Client: My target is an AA1-like domain-containing protein from Pleosporomycetidae, possibly just one domain of it: MLFATLSTIFLSALALTSPTPNIHPRQAYNITFTVTNFTAFMADPYIEGTQSNLSFHVVDPRPKYYTEVDCVIPPTYFSLYAITALYEYCGNHSLNFMFLFEDGEVSISRGWTDDAGNSFTASGSLNPYWNENGPSANVTVTPTGKLYTRKSAWMFPVNRLQKNG

The starting design is a 67-residue minibinder: MSEEERERWARLIAEDAAEFYRRIVADIPDDDDEEKERIARKFIDAILEHSPMGELSVRFFEEFLRQ

Predicted structure:
């Protein structure tokens, strides 16, 4: 069981201040990470010679904390499930991407420090629905593994925010 | 799959796992053996759970860590 906290708080309901861009943003409620060019090849672990790999581009578009980075796991015989849980493969140490297909969860976490020196970590988690082949999600079964792709931008609204100082 | 092929593949899996392990522990103080051991156990568990030559790959993984 991953986390009951993934469903606790999110900010989609502040629409009453729409269309006003001057709504007072709460830290957890106005953050969305955007993933593009997502591809993951999950090699069949019982077929020698085929390697897994993963890559995507991710953006935190907030002007004050803007970042964009390519996250890449180069071809490997080791498990993508293990690597995404254990290894920082993005070029920005403040960004983590966790890939849990069997539990139906994919998440992105990002940290930053504000002007007062307070540290925050925001996380956005989604069910990718790969097993249903949604209009933006594709699974291609091959003799040596499964290729997971998305045709369009993949939005990760933050649903958990932690403050460490 | 022959025994030689199984051993070669188990070694490839273990070598890749060891490379990722070493990159992670490079940021851990050299004298924090408890934390390095904790992370190594996580890698061993992952090899056993996700790799087809689990026990053989763990033996090679432990060998690579001693290098």
């Amino acid at each position: 069981m991953l986390f009951a906290t993934l469903s606790t708080i999110f900010l989609s309901a502040l629409a009453l201040t729409s269309p006003t861009p001057n709504i007072h943003p709460r830290q957890a409620y106005n953050i969305t990470f955007t993933v593009t060019n997502f591809t993951a090849f999950m090699a069949d672990p019982y077929i020698e010679g085929t390697q897994s790999n993963l890559s995507f581009h991710v953006v935190d578009p907030r002007p004050k904390y803007y970042t964009e980075v390519d996250c890449v796991i180069p071809p490997t015989y080791f498990s993508l499930y293990a690597i995404t849980a254990l290894y920082e493969y993005c070029g920005n140490h403040s960004l983590n991407f966790m890939f849990l297909f069997e539990d139906g969860e994919v998440s992105i976490s990002r940290g930053w420090t504000d002007d007062a020196g307070n540290s925050f970590t925001a996380s956005g988690s989604l069910n990718p629905y790969w097993n249903e082949n949604g209009p933006s999600a594709n699974v291609t079964v091959t003799p040596t593994g499964k290729l997971y792709t998305r045709k369009s931008a993949w939005m990760f609204p933050v649903n958990r925010l932690q403050k460490n100082g | 799959m022959s025994e030689e092929e199984r051993e070669r593949w188990a070694r490839l899996i273990a070598e890749d796992a060891a490379e990722f392990y070493r990159r992670i522990v490079a940021d851990i103080p050299d004298d924090d053996d408890e934390e390095k051991e904790r992370i190594a156990r996580k890698f061993i568990d992952a090899i056993l759970e996700h790799s087809p030559m689990g026990e053989l790959s763990v033996r090679f993984f432990e060998e690579f860590l001693r290098q």

Where do they meet?

Consultant: The target offers a largely loop-built surface, including P45 to E48, T76 to S79 and Y87, plus helical Y81, A82, I83 and L86. The binder engages it with its first two helices and the following loop. All structures and outcomes here are computed predictions, not measurements.

Client: Does A17R weaken or strengthen the association?

Consultant: It weakens it greatly, by prediction. A17, in the binder's first helix, rests against target F78. With arginine, no reliable binding arrangement emerges, suggesting too little room for a long, charged side chain.

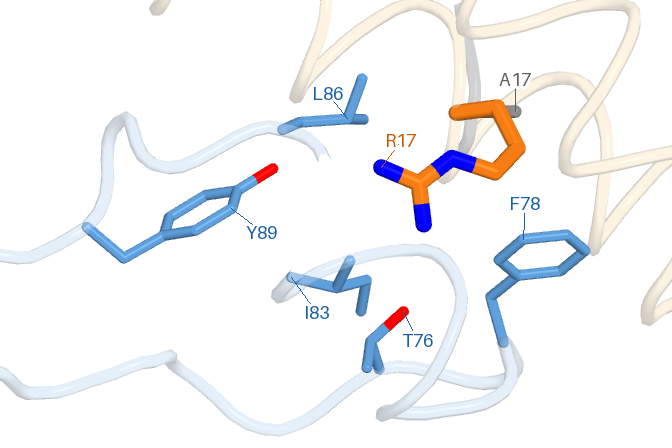
A17R near target F78, I83 and L86, with the old side chain gray, the new one orange and target residues blue. The close-ups each come from a single predicted structure, whose polar contacts are dashed; the discussion ignores those that don't recur across predictions.

Client: Is binding diminished in the R23F variant?

Consultant: No, predicted binding is about the same. In the first helix, R23 lies against target Y87 and hydrogen bonds to it. Phenylalanine keeps only the packing, so that bond seems dispensable. The starting design remains the current lead.

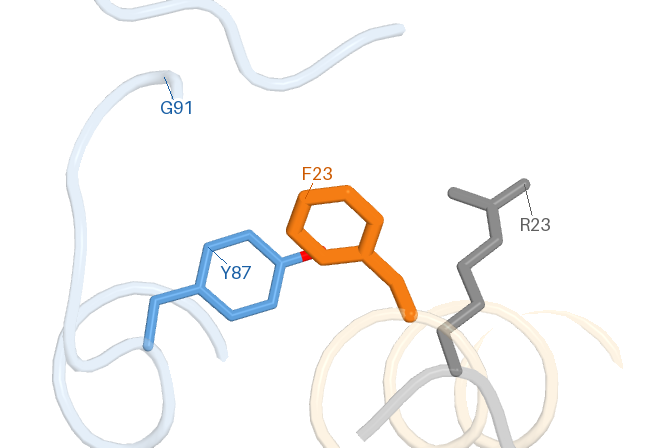
R23F with target Y87 and G91.

Client: What does H50Y do to affinity?

Consultant: It raises predicted affinity, and this variant becomes the current lead. H50, in the second helix, touches target S79 and Y81. Tyrosine keeps both and reaches A82, while binder A46 gains contact with target L86. The larger ring probably covers this helical patch more fully.

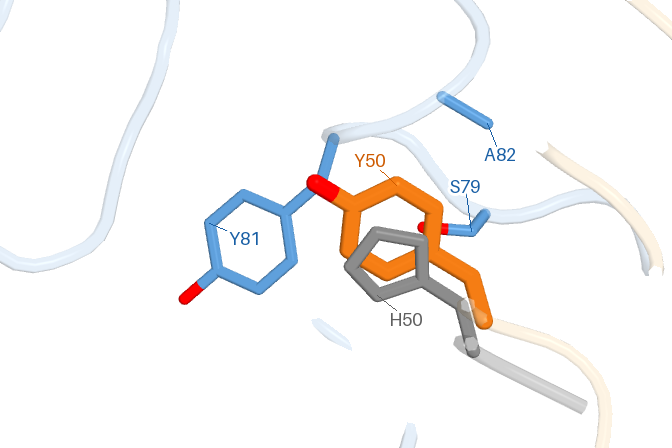
H50Y with target S79, Y81 and A82.

Client: Is A17E a downgrade from the current lead?

Consultant: Yes, a predicted downgrade. Glutamate still touches target F78, and binder I13 and D16 gain contacts, but A46 loses target L86. As with arginine, a larger, charged residue seems ill suited beside that nonpolar ring.

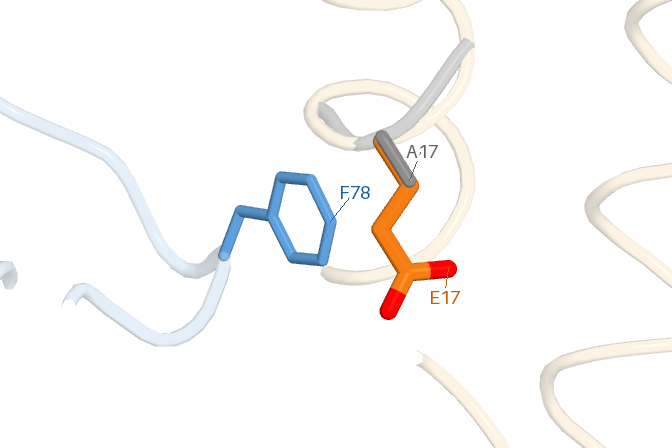
A17E beside target F78, with the old binder laid onto the new pose.

Client: True or false: D27T with P52I would cost some binding.

Consultant: True, the model has it binding less well. Both are loop positions. D27 only grazes target H93, and threonine makes no lasting contact. P52 sits against target P45 and Y46, whereas isoleucine keeps only Y46. Binder D16 also shifts its packing from target Y77 to T76. Either replacement could be responsible.

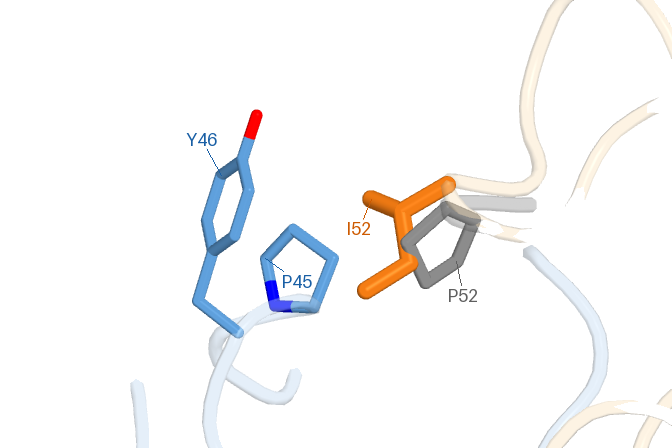
P52I with target P45 and Y46.

Client: Does P52A alone weaken or strengthen the association?

Consultant: It is predicted to weaken it sharply. Where proline meets target P45 and Y46, alanine leaves the model unable to place the binder confidently. Proline's ring may both supply nonpolar surface and hold the loop in shape.

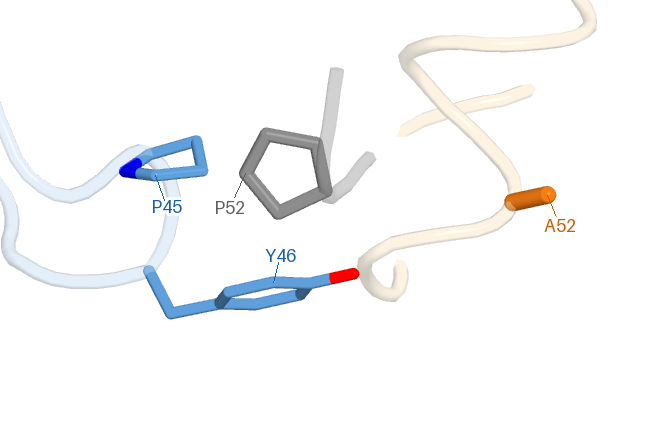
P52A near target P45 and Y46, with the variant laid onto the earlier design's pose.

Client: Is binding diminished with W9A and I13F together?

Consultant: Yes, severely, in the prediction. In the first helix, W9 lies against target I47, E48 and Y77, while I13 brushes Y77 and F78. The variant has no dependable docking position. Lost bulk at 9 or crowding at 13 could explain it, but the pair cannot be separated.

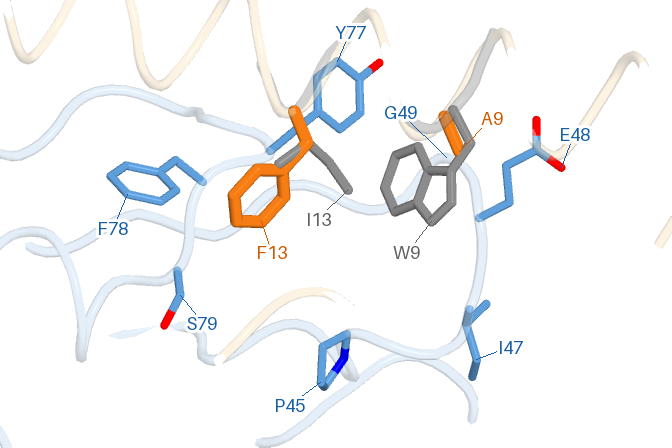
W9A and I13F near target I47, E48, Y77 and F78, with the variant laid onto the earlier design's pose.

Client: What does R23M do to affinity?

Consultant: It raises computed affinity, giving a new current lead that also carries H50Y. By this stage R23 only skims target Y87 and Y89, and methionine has no consistent target contact. The contacts do not explain the gain.

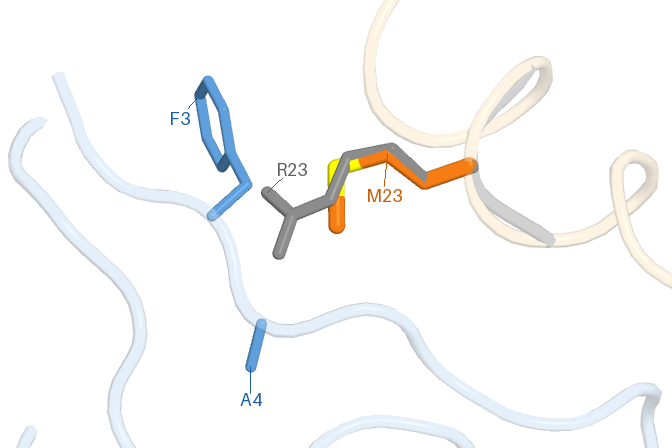
R23M with target F3 and A4, with the old binder laid onto the new pose.

Client: Should D27N with F43W count as a downgrade?

Consultant: Yes, a large predicted downgrade. Asparagine makes fuller contact with target H93. F43, in the second helix, meets target F78 and L86, and tryptophan adds I83, but the binder shifts position. The bigger ring may disturb the fit, though D27N could contribute. Extra contacts are no guarantee of improvement.

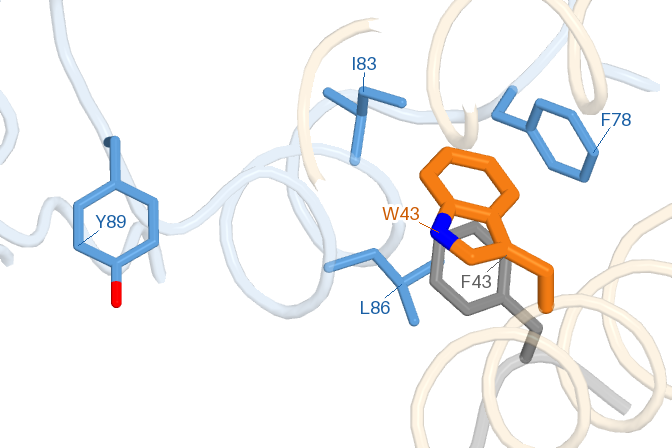
F43W with target F78, I83, L86 and Y89.

Client: True or false: I13G would cost some binding.

Consultant: True, a large loss is expected. Isoleucine and glycine both make only glancing contact with target Y77 and F78, so contacts offer no explanation. Glycine's flexibility may destabilize the first helix.

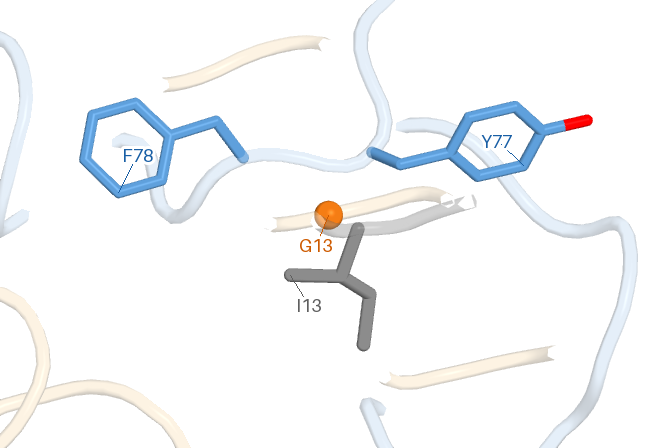
I13G with target Y77 and F78.

Client: Does F20P weaken or strengthen the association?

Consultant: It weakens predicted binding drastically. F20 extends from the first helix to target I73, T76, I83 and Y89, while the proline variant yields no trustworthy complex. Proline removes the aromatic ring and a backbone hydrogen bond donor, probably harming both packing and helix.

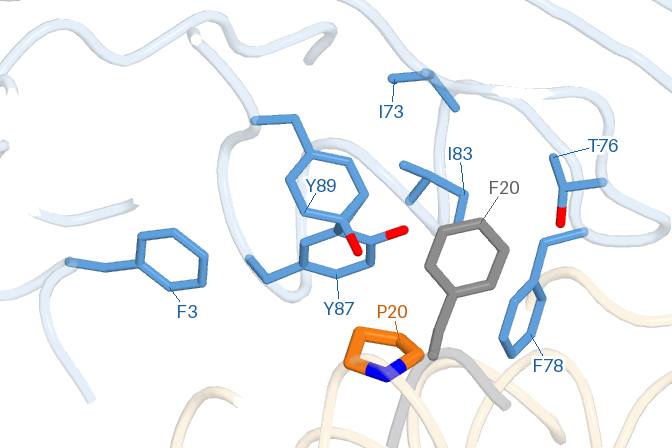
F20P near target I73, T76, I83 and Y89, with the variant laid onto the earlier design's pose.

Client: Is binding diminished by W9Q with I24M?

Consultant: No, it is enhanced in the model, and both replacements join the current lead. Glutamine trades tryptophan's packing against target I47 and E48 for a hydrogen bond to the P45 backbone. Further along the first helix, I24 has no stable contact at this stage, whereas methionine reaches target L86 and Y87. Binder I13 gains target Y77 and F20 gains F78, although Y50 loses S79. Neither replacement can take sole credit.

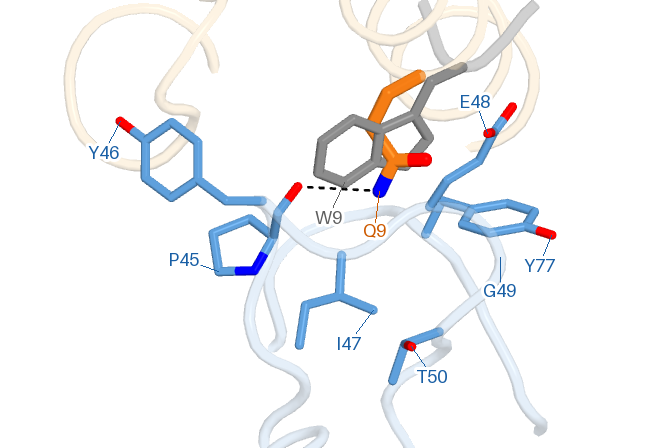
W9Q with target P45, I47 and E48.

Client: What does F64L do to affinity?

Consultant: It leaves predicted affinity about the same, and is not kept. Position 64 is in the third helix, where neither residue maintains contact with the target.

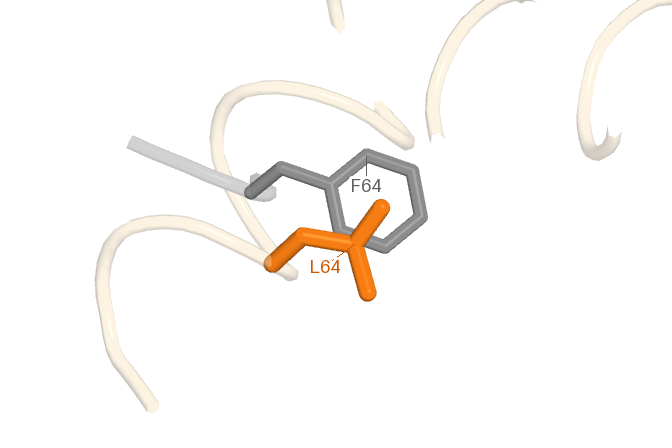
F64L, with no target residue close enough to be drawn.

Client: Is E5V a downgrade?

Consultant: No, the prediction is essentially a lateral move. E5, early in the first helix, sits near the like-charged target E48. Valine removes that pairing and touches E48, so the repulsion seems to matter little. The current lead keeps E5.

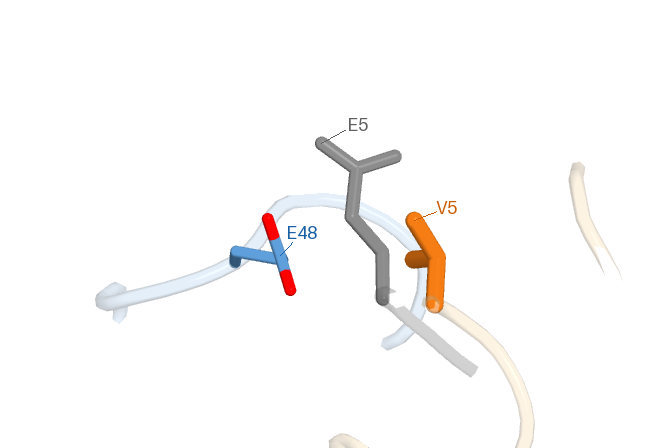
E5V with target E48.

Client: True or false: F43L would cost some binding.

Consultant: True, the computed loss is large. Leucine still touches target F78 and L86, but the binder settles differently and its M24 loses target Y87. Since the tryptophan variant also shifts, phenylalanine's size and shape may set how the binder sits.

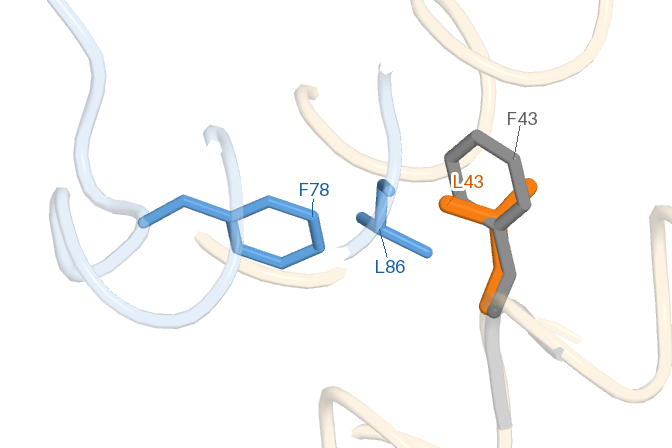
F43L with target F78 and L86, with the old binder laid onto the new pose.

Client: Does M24G weaken or strengthen the association?

Consultant: It weakens it greatly, by prediction. Methionine's contacts with target L86 and Y87 disappear, despite binder E5 gaining target E48 and F20 gaining I73. Glycine probably both uncovers that patch and loosens the helix.

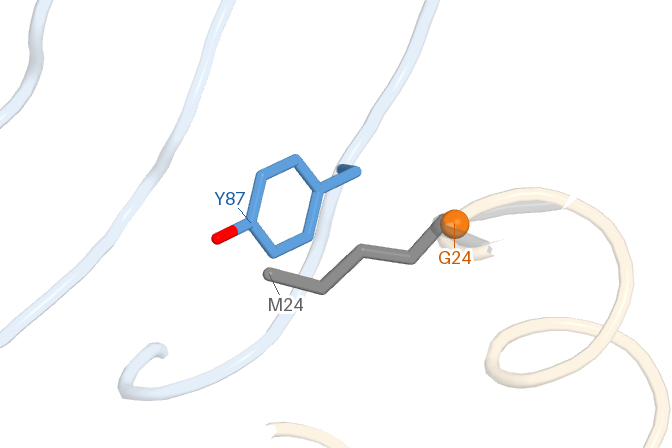
M24G near target Y87, with the old binder laid onto the new pose.

Client: Is binding diminished in the Y50E variant?

Consultant: Yes, predicted binding drops. Tyrosine covers target Y81 and A82, while glutamate touches only S79. Binder Q9 gains a hydrogen bond to the target G49 backbone, but F20 loses target F78 and A46 loses L86. This patch appears to prefer a ring to a carboxylate.

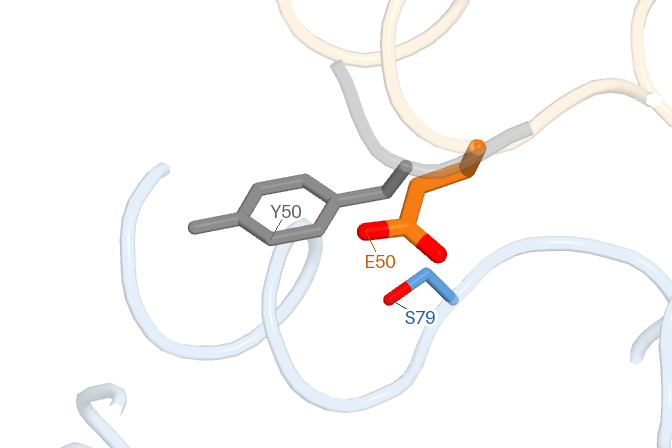
Y50E with target S79, with the old binder laid onto the new pose.

Client: Which design is best overall?

Consultant: The one carrying W9Q, R23M, I24M and H50Y, with a confidently modelled interface and far better predicted binding than the start: MSEEERERQARLIAEDAAEFYRMMVADIPDDDDEEKERIARKFIDAILEYSPMGELSVRFFEEFLRQ

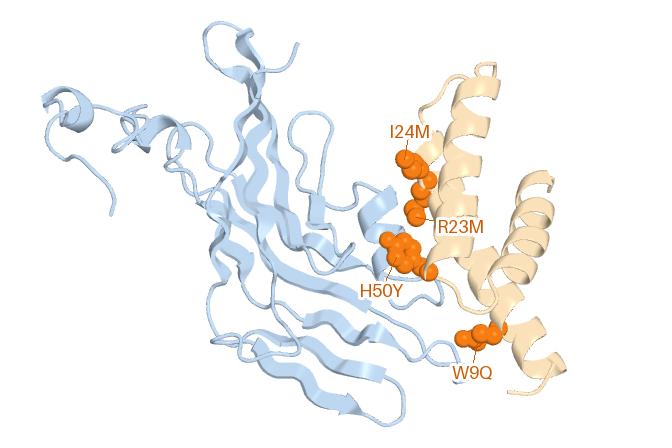
The final complex, with the target pale blue, the binder pale orange and side chains that differ from the start as orange spheres.

Client: What does this target want from a binder?

Consultant: The predictions favor nonpolar coverage of target F78, I83, L86 and Y87. Binder A17, F20, F43 and I47 gather around F78, with a small residue preferred at 17 and phenylalanine at 43. Methionines at 23 and 24 meet Y87 in the final model, and M24 also reaches L86. Tyrosine suits position 50, against target Y81 and A82, and proline suits 52, against P45 and Y46.

Polar contacts accompany this packing: binder D16 with target T76 and the Y77 backbone, Q9 with the P45 backbone, and R8 in a salt bridge with E48. None is tested in isolation. Positions 5 and 64 tolerate the replacements tried.

The predictions argue against large, charged residues at 17, glutamate at 50, resizing F43, replacing P52, and glycine or proline at the first-helix positions 13, 20 and 24.